Designing a minibinder for bacterial NADPH-dependent 7-cyano-7-deazaguanine reductase

Target sequence: MADPKILETFPNPAPQRDYVIEHTHHEFTSLCPITGHPDFAHITVRYVADKICVELKSLKLYFHAFRNEGIFFEAVTNKICDDLGTVLKPRQLTIIADWKARGGFTSVITAEWKPAARKGRSAR

Starting binder: QEHFLSREKVQLNVQVLRDSIAALQARIASGMASGEEEAMLRRWLAGDQADLRAYEADLRSFDQ

Structure prediction before any mutation:
Amino acid sequence: MADPKILETFPNPAPQRDYVIEHTHHEFTSLCPITGHPDFAHITVRYVADKICVELKSLKLYFHAFRNEGIFFEAVTNKICDDLGTVLKPRQLTIIADWKARGGFTSVITAEWKPAARKGRSAR
Amino acid sequence: QEHFLSREKVQLNVQVLRDSIAALQARIASGMASGEEEAMLRRWLAGDQADLRAYEADLRSFDQ
Repeated sequence: MADPKILETFPNPAPQRDYVIEHTHHEFTSLCPITGHPDFAHITVRYVADKICVELKSLKLYFHAFRNEGIFFEAVTNKICDDLGTVLKPRQLTIIADWKARGGFTSVITAEWKPAARKGRSAR
Repeated sequence: QEHFLSREKVQLNVQVLRDSIAALQARIASGMASGEEEAMLRRWLAGDQADLRAYEADLRSFDQ
């Protein structure tokens, strides 16, 4: 399973500005958990950094760690979102996984990261 | 010698690449990939092998 410890970071060079960073990785592959066939995707990481940004070579290796995983599209997309959200604690984060067509479907899974809610906090 | 990554992190990266290479090789050997997919997997494999050589050199530098 991909380990978020692979991810490296560097200081946000412009923390005073809410600028959008968008990285698309074109070499993502994992395995279908049902058939064992390879699945392929373009993964887009879109975020507004707070204190830190993700270093790209480490992000590539983090994605490579999924290549031997039998995992559903929805699970992959949400795990990437959770891992990057936890590591970066960004102002905004969206993961868009655009899965190559298989069985007559194309699939686009979008996950938005939200900070963990405080335990017991009333949403009023 | 100055290292940007710790020995432990370089070891982690080496293991990730070894596992990725093994996965790509198994996928190619299975014959399940289409001809176009196999060609793509072979290009990715070559890239991973180059990256692995670089991290293995880094790992050896901790012993010098």

All structures and binding outcomes here are predictions from modelled complexes, not measurements.

What happens when Leu12, in the binder's first helix, is changed to Trp?

Result: Predicted affinity falls sharply. Leu12 rests against target Lys5 and Ile6, whereas the mutant has no reliable pose. The much larger indole ring may not fit there. The starting design remains the incumbent.

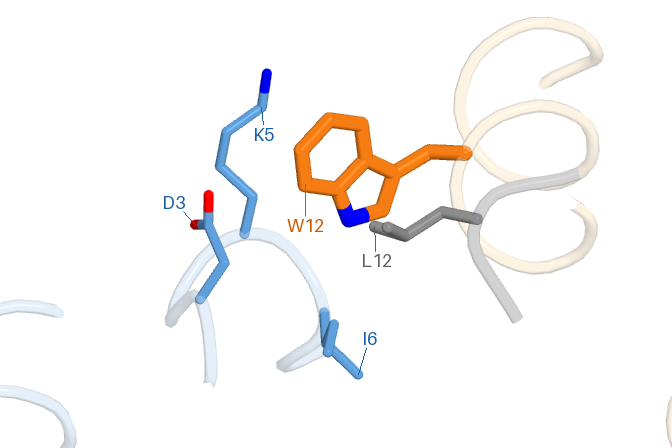
Leu12 to Trp beside target Asp3, Lys5 and Ile6, with the old side chain gray, the new one orange and target residues blue. Dashes in these pictures mark polar contacts in a single prediction; the text goes by what most predictions agree on, which may be fewer bonds.

How does Asp48 to Lys, in the binder's second helix, fare?

Result: The modelled interface deteriorates severely. Asp48 forms a hydrogen bond to target His64 and a salt bridge with target Arg67. The mutant cannot be placed with confidence, plausibly because it loses the carboxylate and brings a positive charge toward that arginine.

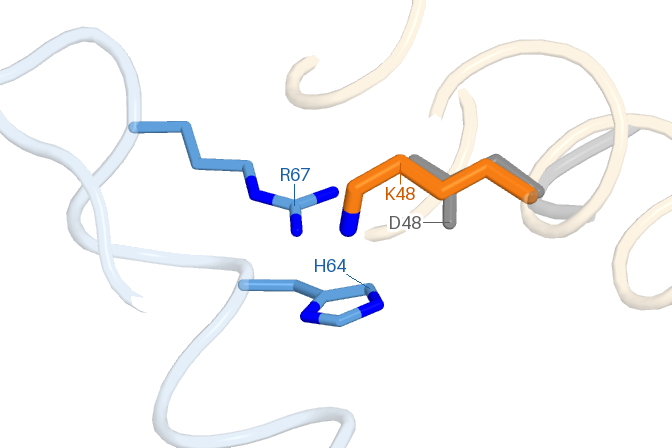
Asp48 to Lys, overlaid on the earlier pose, with target His64 and Arg67.

What follows from combining Lys9 to Met with Ala23 to Leu, both in the first helix?

Result: The mutant underperforms badly in silico, and its pose is uncertain. In the incumbent, Lys9 lies against target Glu8 and forms a salt bridge with it, while Ala23 touches target Arg67. One mutation removes a charge and the other adds bulk, but this pair cannot separate their effects.

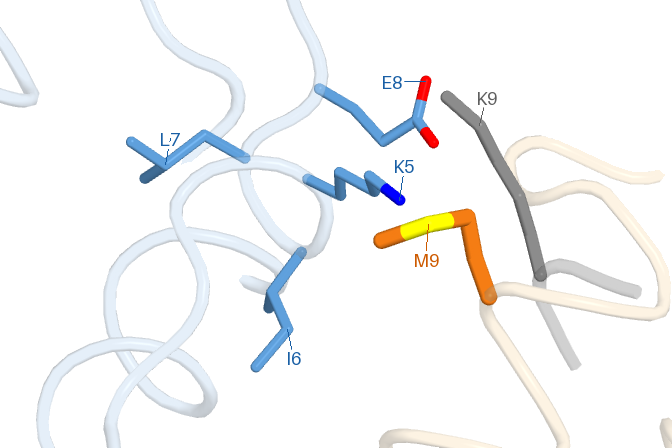
Lys9 to Met near target Lys5, Ile6, Leu7 and Glu8.

What does Lys9 to Met do alone?

Result: Predicted affinity again drops steeply, with no dependable pose. Met has similar reach but cannot pair with target Glu8, which suggests that the charge matters. This mutation suffices to explain the preceding loss, leaving the effect of Leu23 unknown.

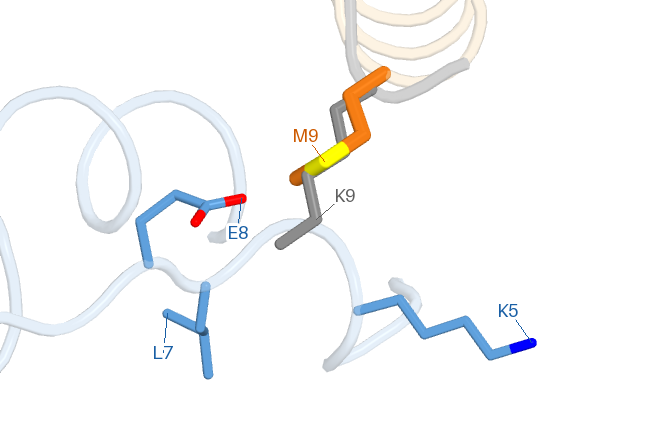
Lys9 to Met with target Lys5, Leu7 and Glu8.

How does the binder respond to Glu37 to Val in its second helix?

Result: The modelled interaction gets much weaker, and no convincing pose emerges. Glu37 both leans on target Phe40 and forms a salt bridge with target Lys100. Val is short, uncharged and less suited to helices, any of which could contribute.

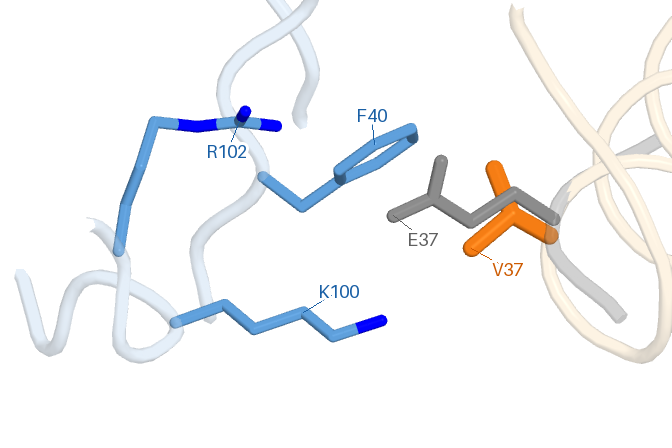
Glu37 to Val, overlaid on the earlier pose, near target Phe40, Lys100 and Arg102.

What is the effect of Leu41 to Ala, one turn further along?

Result: This mutation is expected to reduce affinity greatly. Leu41 only grazes target Phe40, yet the mutant lacks a trustworthy pose. So light a contact does not explain the loss; perhaps the leucine also supports neighbouring binder side chains.

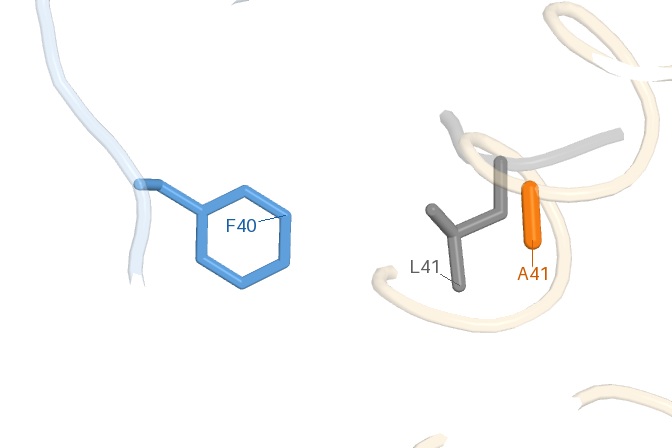
Leu41 to Ala beside target Phe40.

What about Asp48 to Asn?

Result: The mutant falls far behind the incumbent in silico and has no reliable placement. Asn keeps the size of Asp and could still hydrogen-bond to target His64, but cannot form the salt bridge with target Arg67. Together with the Lys mutant, this points to a need for negative charge.

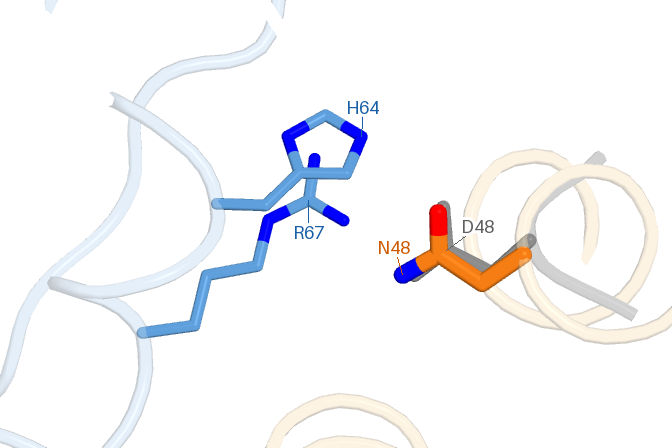
Asp48 to Asn, overlaid on the earlier pose, with target His64 and Arg67.

What happens with Met32 to Lys, in the loop between the binder's helices?

Result: The modelled interface deteriorates. Met32 rests on target His37, but Lys finds no lasting partner and the binder shifts. Binder Arg27 gains a hydrogen bond to target Asn68 and binder Trp44 meets target Arg67, while the first helix loses packing against target Ile6, Ala65 and Arg67. The uncharged methionine may help anchor the loop.

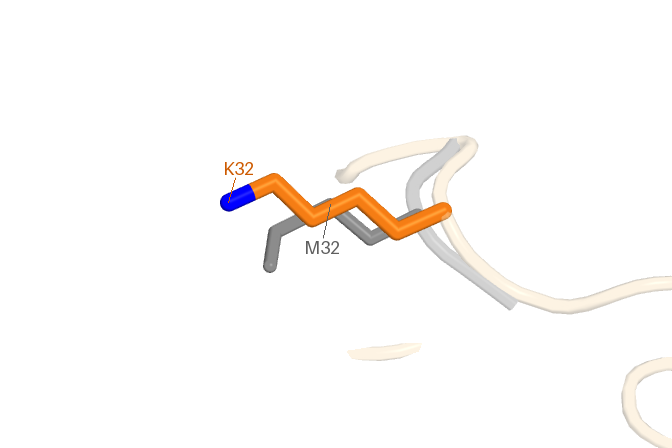
Met32 to Lys, with the old binder overlaid on the new pose and no target residue near enough to draw.

How does Leu24 to Tyr, in the first helix, compare with the incumbent?

Result: Predicted affinity falls. Leu24 lies against target Arg67, and the mutant's pose is too uncertain to assign new contacts. A rigid aromatic ring may fit this spot less well than leucine does.

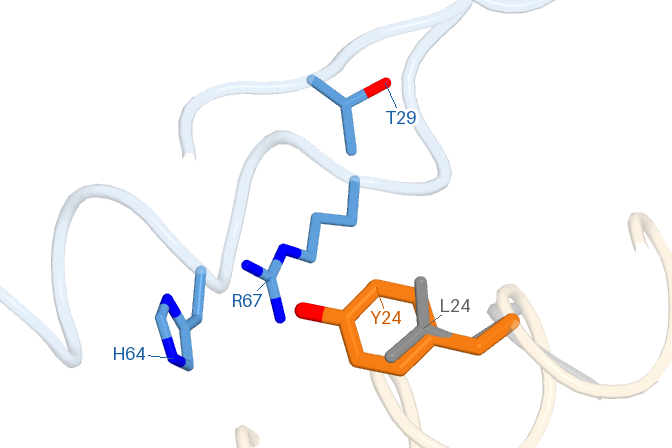
Leu24 to Tyr, overlaid on the earlier pose, near target Thr29, His64 and Arg67.

What comes of pairing Glu2 to Lys, near the binder's N-terminus, with Arg27 to Tyr, late in the first helix?

Result: The modelled interface improves. Arg27 contacts only target Pro38, whereas Tyr spreads across target Thr29, Leu31 and Pro38 and hydrogen-bonds to the backbone of target Arg67. Covering this largely nonpolar patch is a plausible benefit. Position 2 has no steady contact before or after, though neither mutation is tested alone. Both carry forward in the new incumbent.

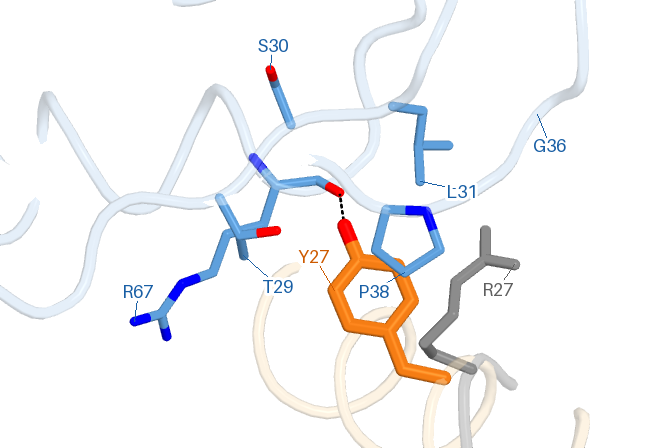
Arg27 to Tyr among target Thr29, Leu31, Pro38 and Arg67.

What does Met40 to Gln do in the second helix?

Result: The mutant underperforms in silico. Binder Met40 sits against target Phe40, which Gln merely brushes. The two side chains are similar in length, so the polar amide is probably a poorer partner for the aromatic ring.

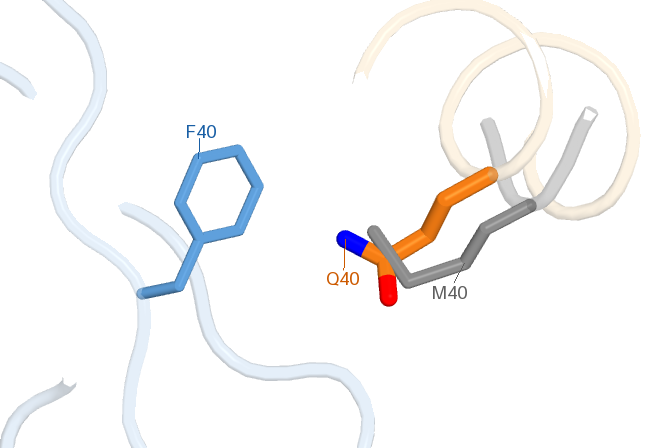
Met40 to Gln beside target Phe40.

How does Leu5 to Met, in the binder's N-terminal loop, turn out?

Result: Predicted affinity is essentially unchanged. Leu5 rests against target Glu8 and Met touches it only lightly, suggesting that close packing here contributes little. The incumbent keeps Leu5.

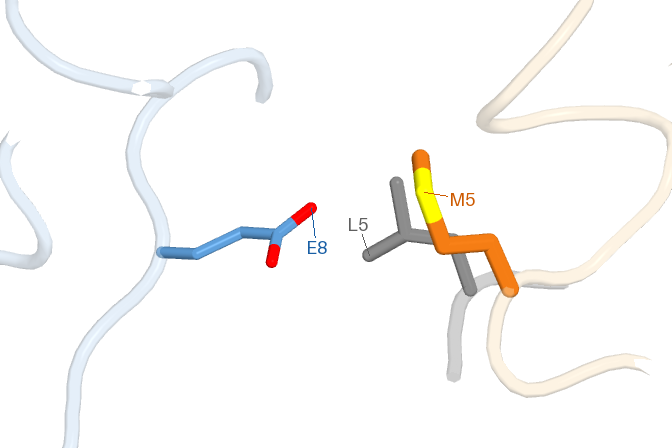
Leu5 to Met beside target Glu8.

What is the outcome of Asp51 to Asn in the second helix?

Result: The modelled interaction gets weaker. The salt bridge from Asp51 to target Lys60 disappears, and Asn only skims target Leu61. Binder Val16 also loses its contact with that leucine. Since Asn is nearly the same shape as Asp, the missing charge is the likely cause.

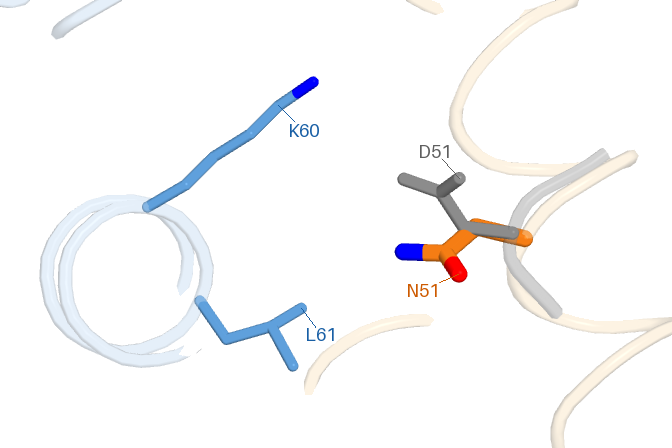
Asp51 to Asn with target Lys60 and Leu61.

What happens when Leu5 to Phe accompanies Ser20 to Asp in the first helix?

Result: Predicted affinity falls a long way, and the mutant has no credible pose. In the incumbent, Leu5 contacts target Glu8 and Ser20 hydrogen-bonds to target Arg67. Asp might seem a natural partner for that arginine, but it could crowd the site or repel binder Asp48. The larger Phe could equally be responsible.

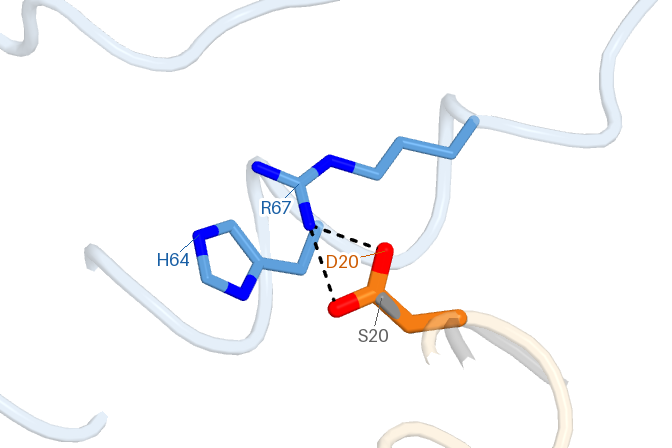
Ser20 to Asp near target His64 and Arg67.

How does Ala33 to Val, in the loop between the helices, affect the design?

Result: The mutation is expected to enhance affinity. Ala33 makes no steady contact, while Val just reaches target Pro38. Binder Met32 also gains a backbone hydrogen bond to target His37, and binder Glu37 regains packing against target Phe40. The branched side chain may help seat the whole loop. This mutant becomes the incumbent.

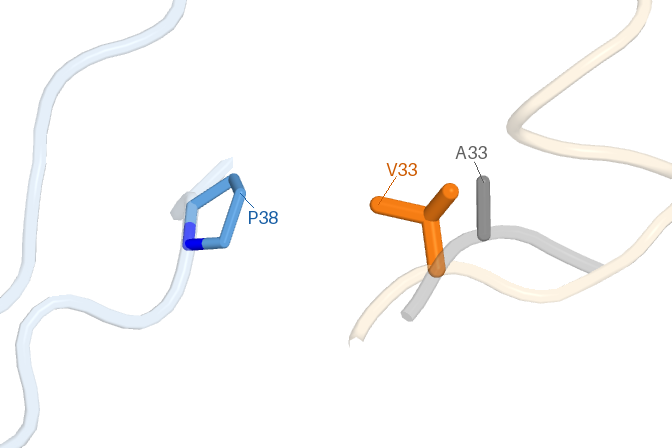
Ala33 to Val beside target Pro38.

What about Lys9 to Arg?

Result: The two designs perform about equally in silico. Arg preserves the salt bridge and packing with target Glu8 and the hydrogen bond to the backbone of target Lys5, while trading packing on target Ile6 for a hydrogen bond to its backbone. Set beside the Met mutant, this suggests that positive charge is what counts. Lys9 stays.

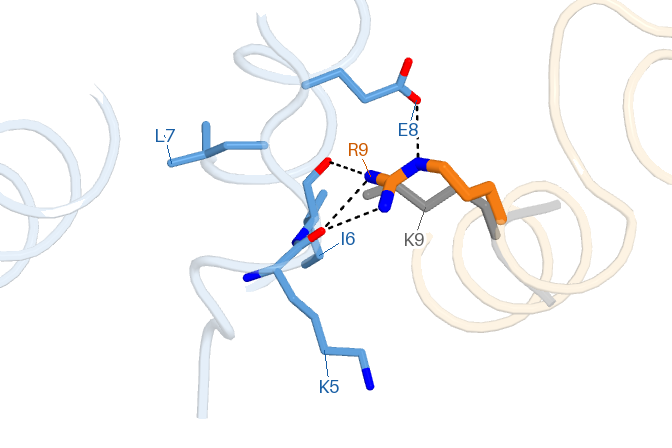
Lys9 to Arg with target Lys5, Ile6, Leu7 and Glu8.

What follows from Asp48 to Ser together with Tyr55 to Leu, both in the second helix?

Result: The modelled interface deteriorates. Ser barely reaches target His64 and Arg67, giving up the hydrogen bond and salt bridge, and Leu loses the contact Tyr made with target Leu61. Binder Ser20 now meets target His64, but binder Lys9 and Leu12 lose packing on target Glu8 and Ile6, respectively. The loss fits the other Asp48 mutants, although Leu55 may share the blame.

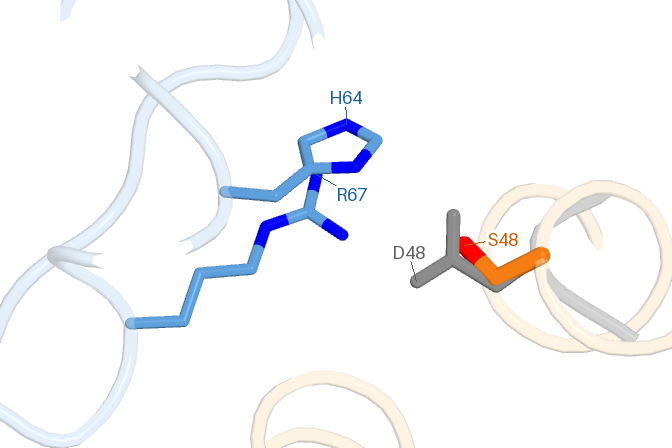
Asp48 to Ser with target His64 and Arg67.

What does Tyr27 to Met do in the first helix?

Result: Predicted affinity rises. Met keeps the contacts with target Thr29, Leu31 and Pro38 but drops the hydrogen bond to the backbone of target Arg67, and binder Val33 now settles against target Pro38. Nonpolar packing thus seems to matter more than that bond, and the flexible Met may let the loop sit closer. The mutant takes over as incumbent.

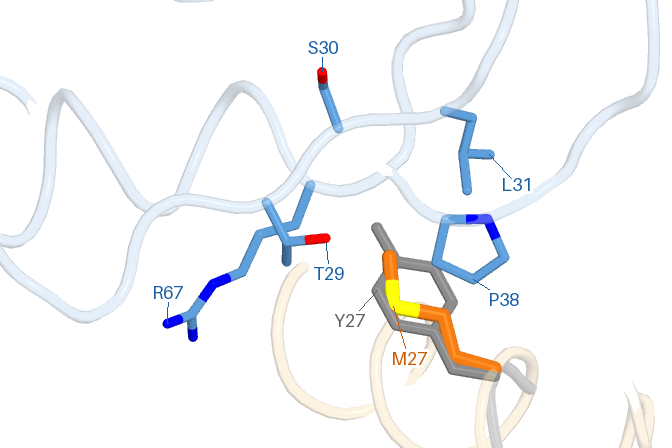
Tyr27 to Met among target Thr29, Leu31, Pro38 and Arg67.

How does Leu17 to Asn combined with Leu24 to Ala, both in the first helix, fare?

Result: The mutant underperforms the incumbent in silico. Asn17 still touches target Leu61, and Ala24 still touches target Arg67. Binder Lys9 loses its hydrogen bond to the backbone of target Lys5 but gains packing on target Ile6. Binder Ser20 meets target His64 and bonds to target Arg67 through its backbone instead of its side chain. Reduced hydrophobic surface may explain the decline, but neither mutation can be singled out.

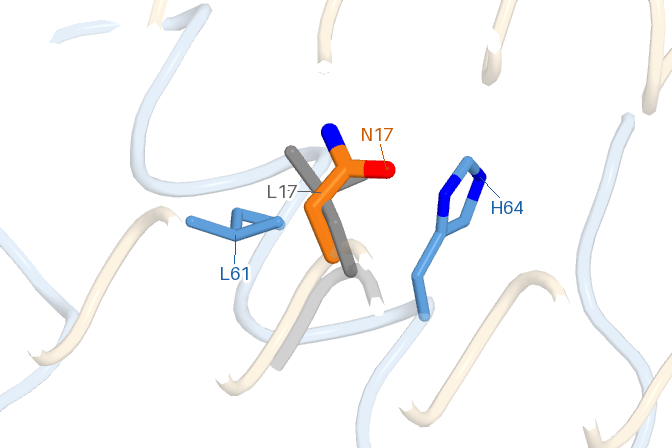
Leu17 to Asn near target Leu61 and His64.

The best design overall carries Glu2 to Lys, Arg27 to Met and Ala33 to Val. It far outperforms the starting binder in silico, and its interface is predicted with confidence.

Final binder: QKHFLSREKVQLNVQVLRDSIAALQAMIASGMVSGEEEAMLRRWLAGDQADLRAYEADLRSFDQ

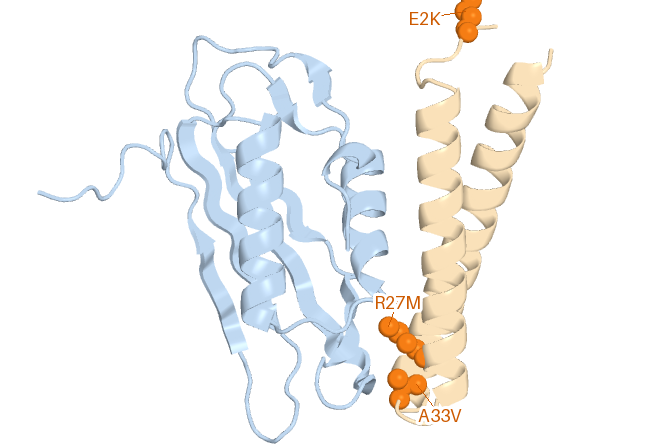
The final complex, with the target pale blue, the binder pale orange and side chains that differ from the start as orange spheres.

The predictions favor a binder that matches the target's charges: Lys or Arg at binder position 9 for target Glu8, Glu37 for target Lys100, Asp48 for target Arg67 and His64, and Asp51 for target Lys60. They also favor nonpolar coverage, with binder Met27 across target Thr29, Leu31 and Pro38, Met32 and Val33 against target His37 and Pro38, and Met40 and Leu41 on target Phe40.

The best model also keeps binder Leu12 on target Ile6, Leu24 and the small polar Ser20 at target Arg67, and Leu17 and Tyr55 on target Leu61, though positions 17, 20 and 55 are changed only in pairs. Binder Val16 and Trp44 add further packing but are never mutated.

The changes to avoid, on these predictions, are neutralizing or reversing the paired charges, placing large aromatics at binder positions 12 or 24, putting polar side chains at 32 or 40, and trimming Leu41.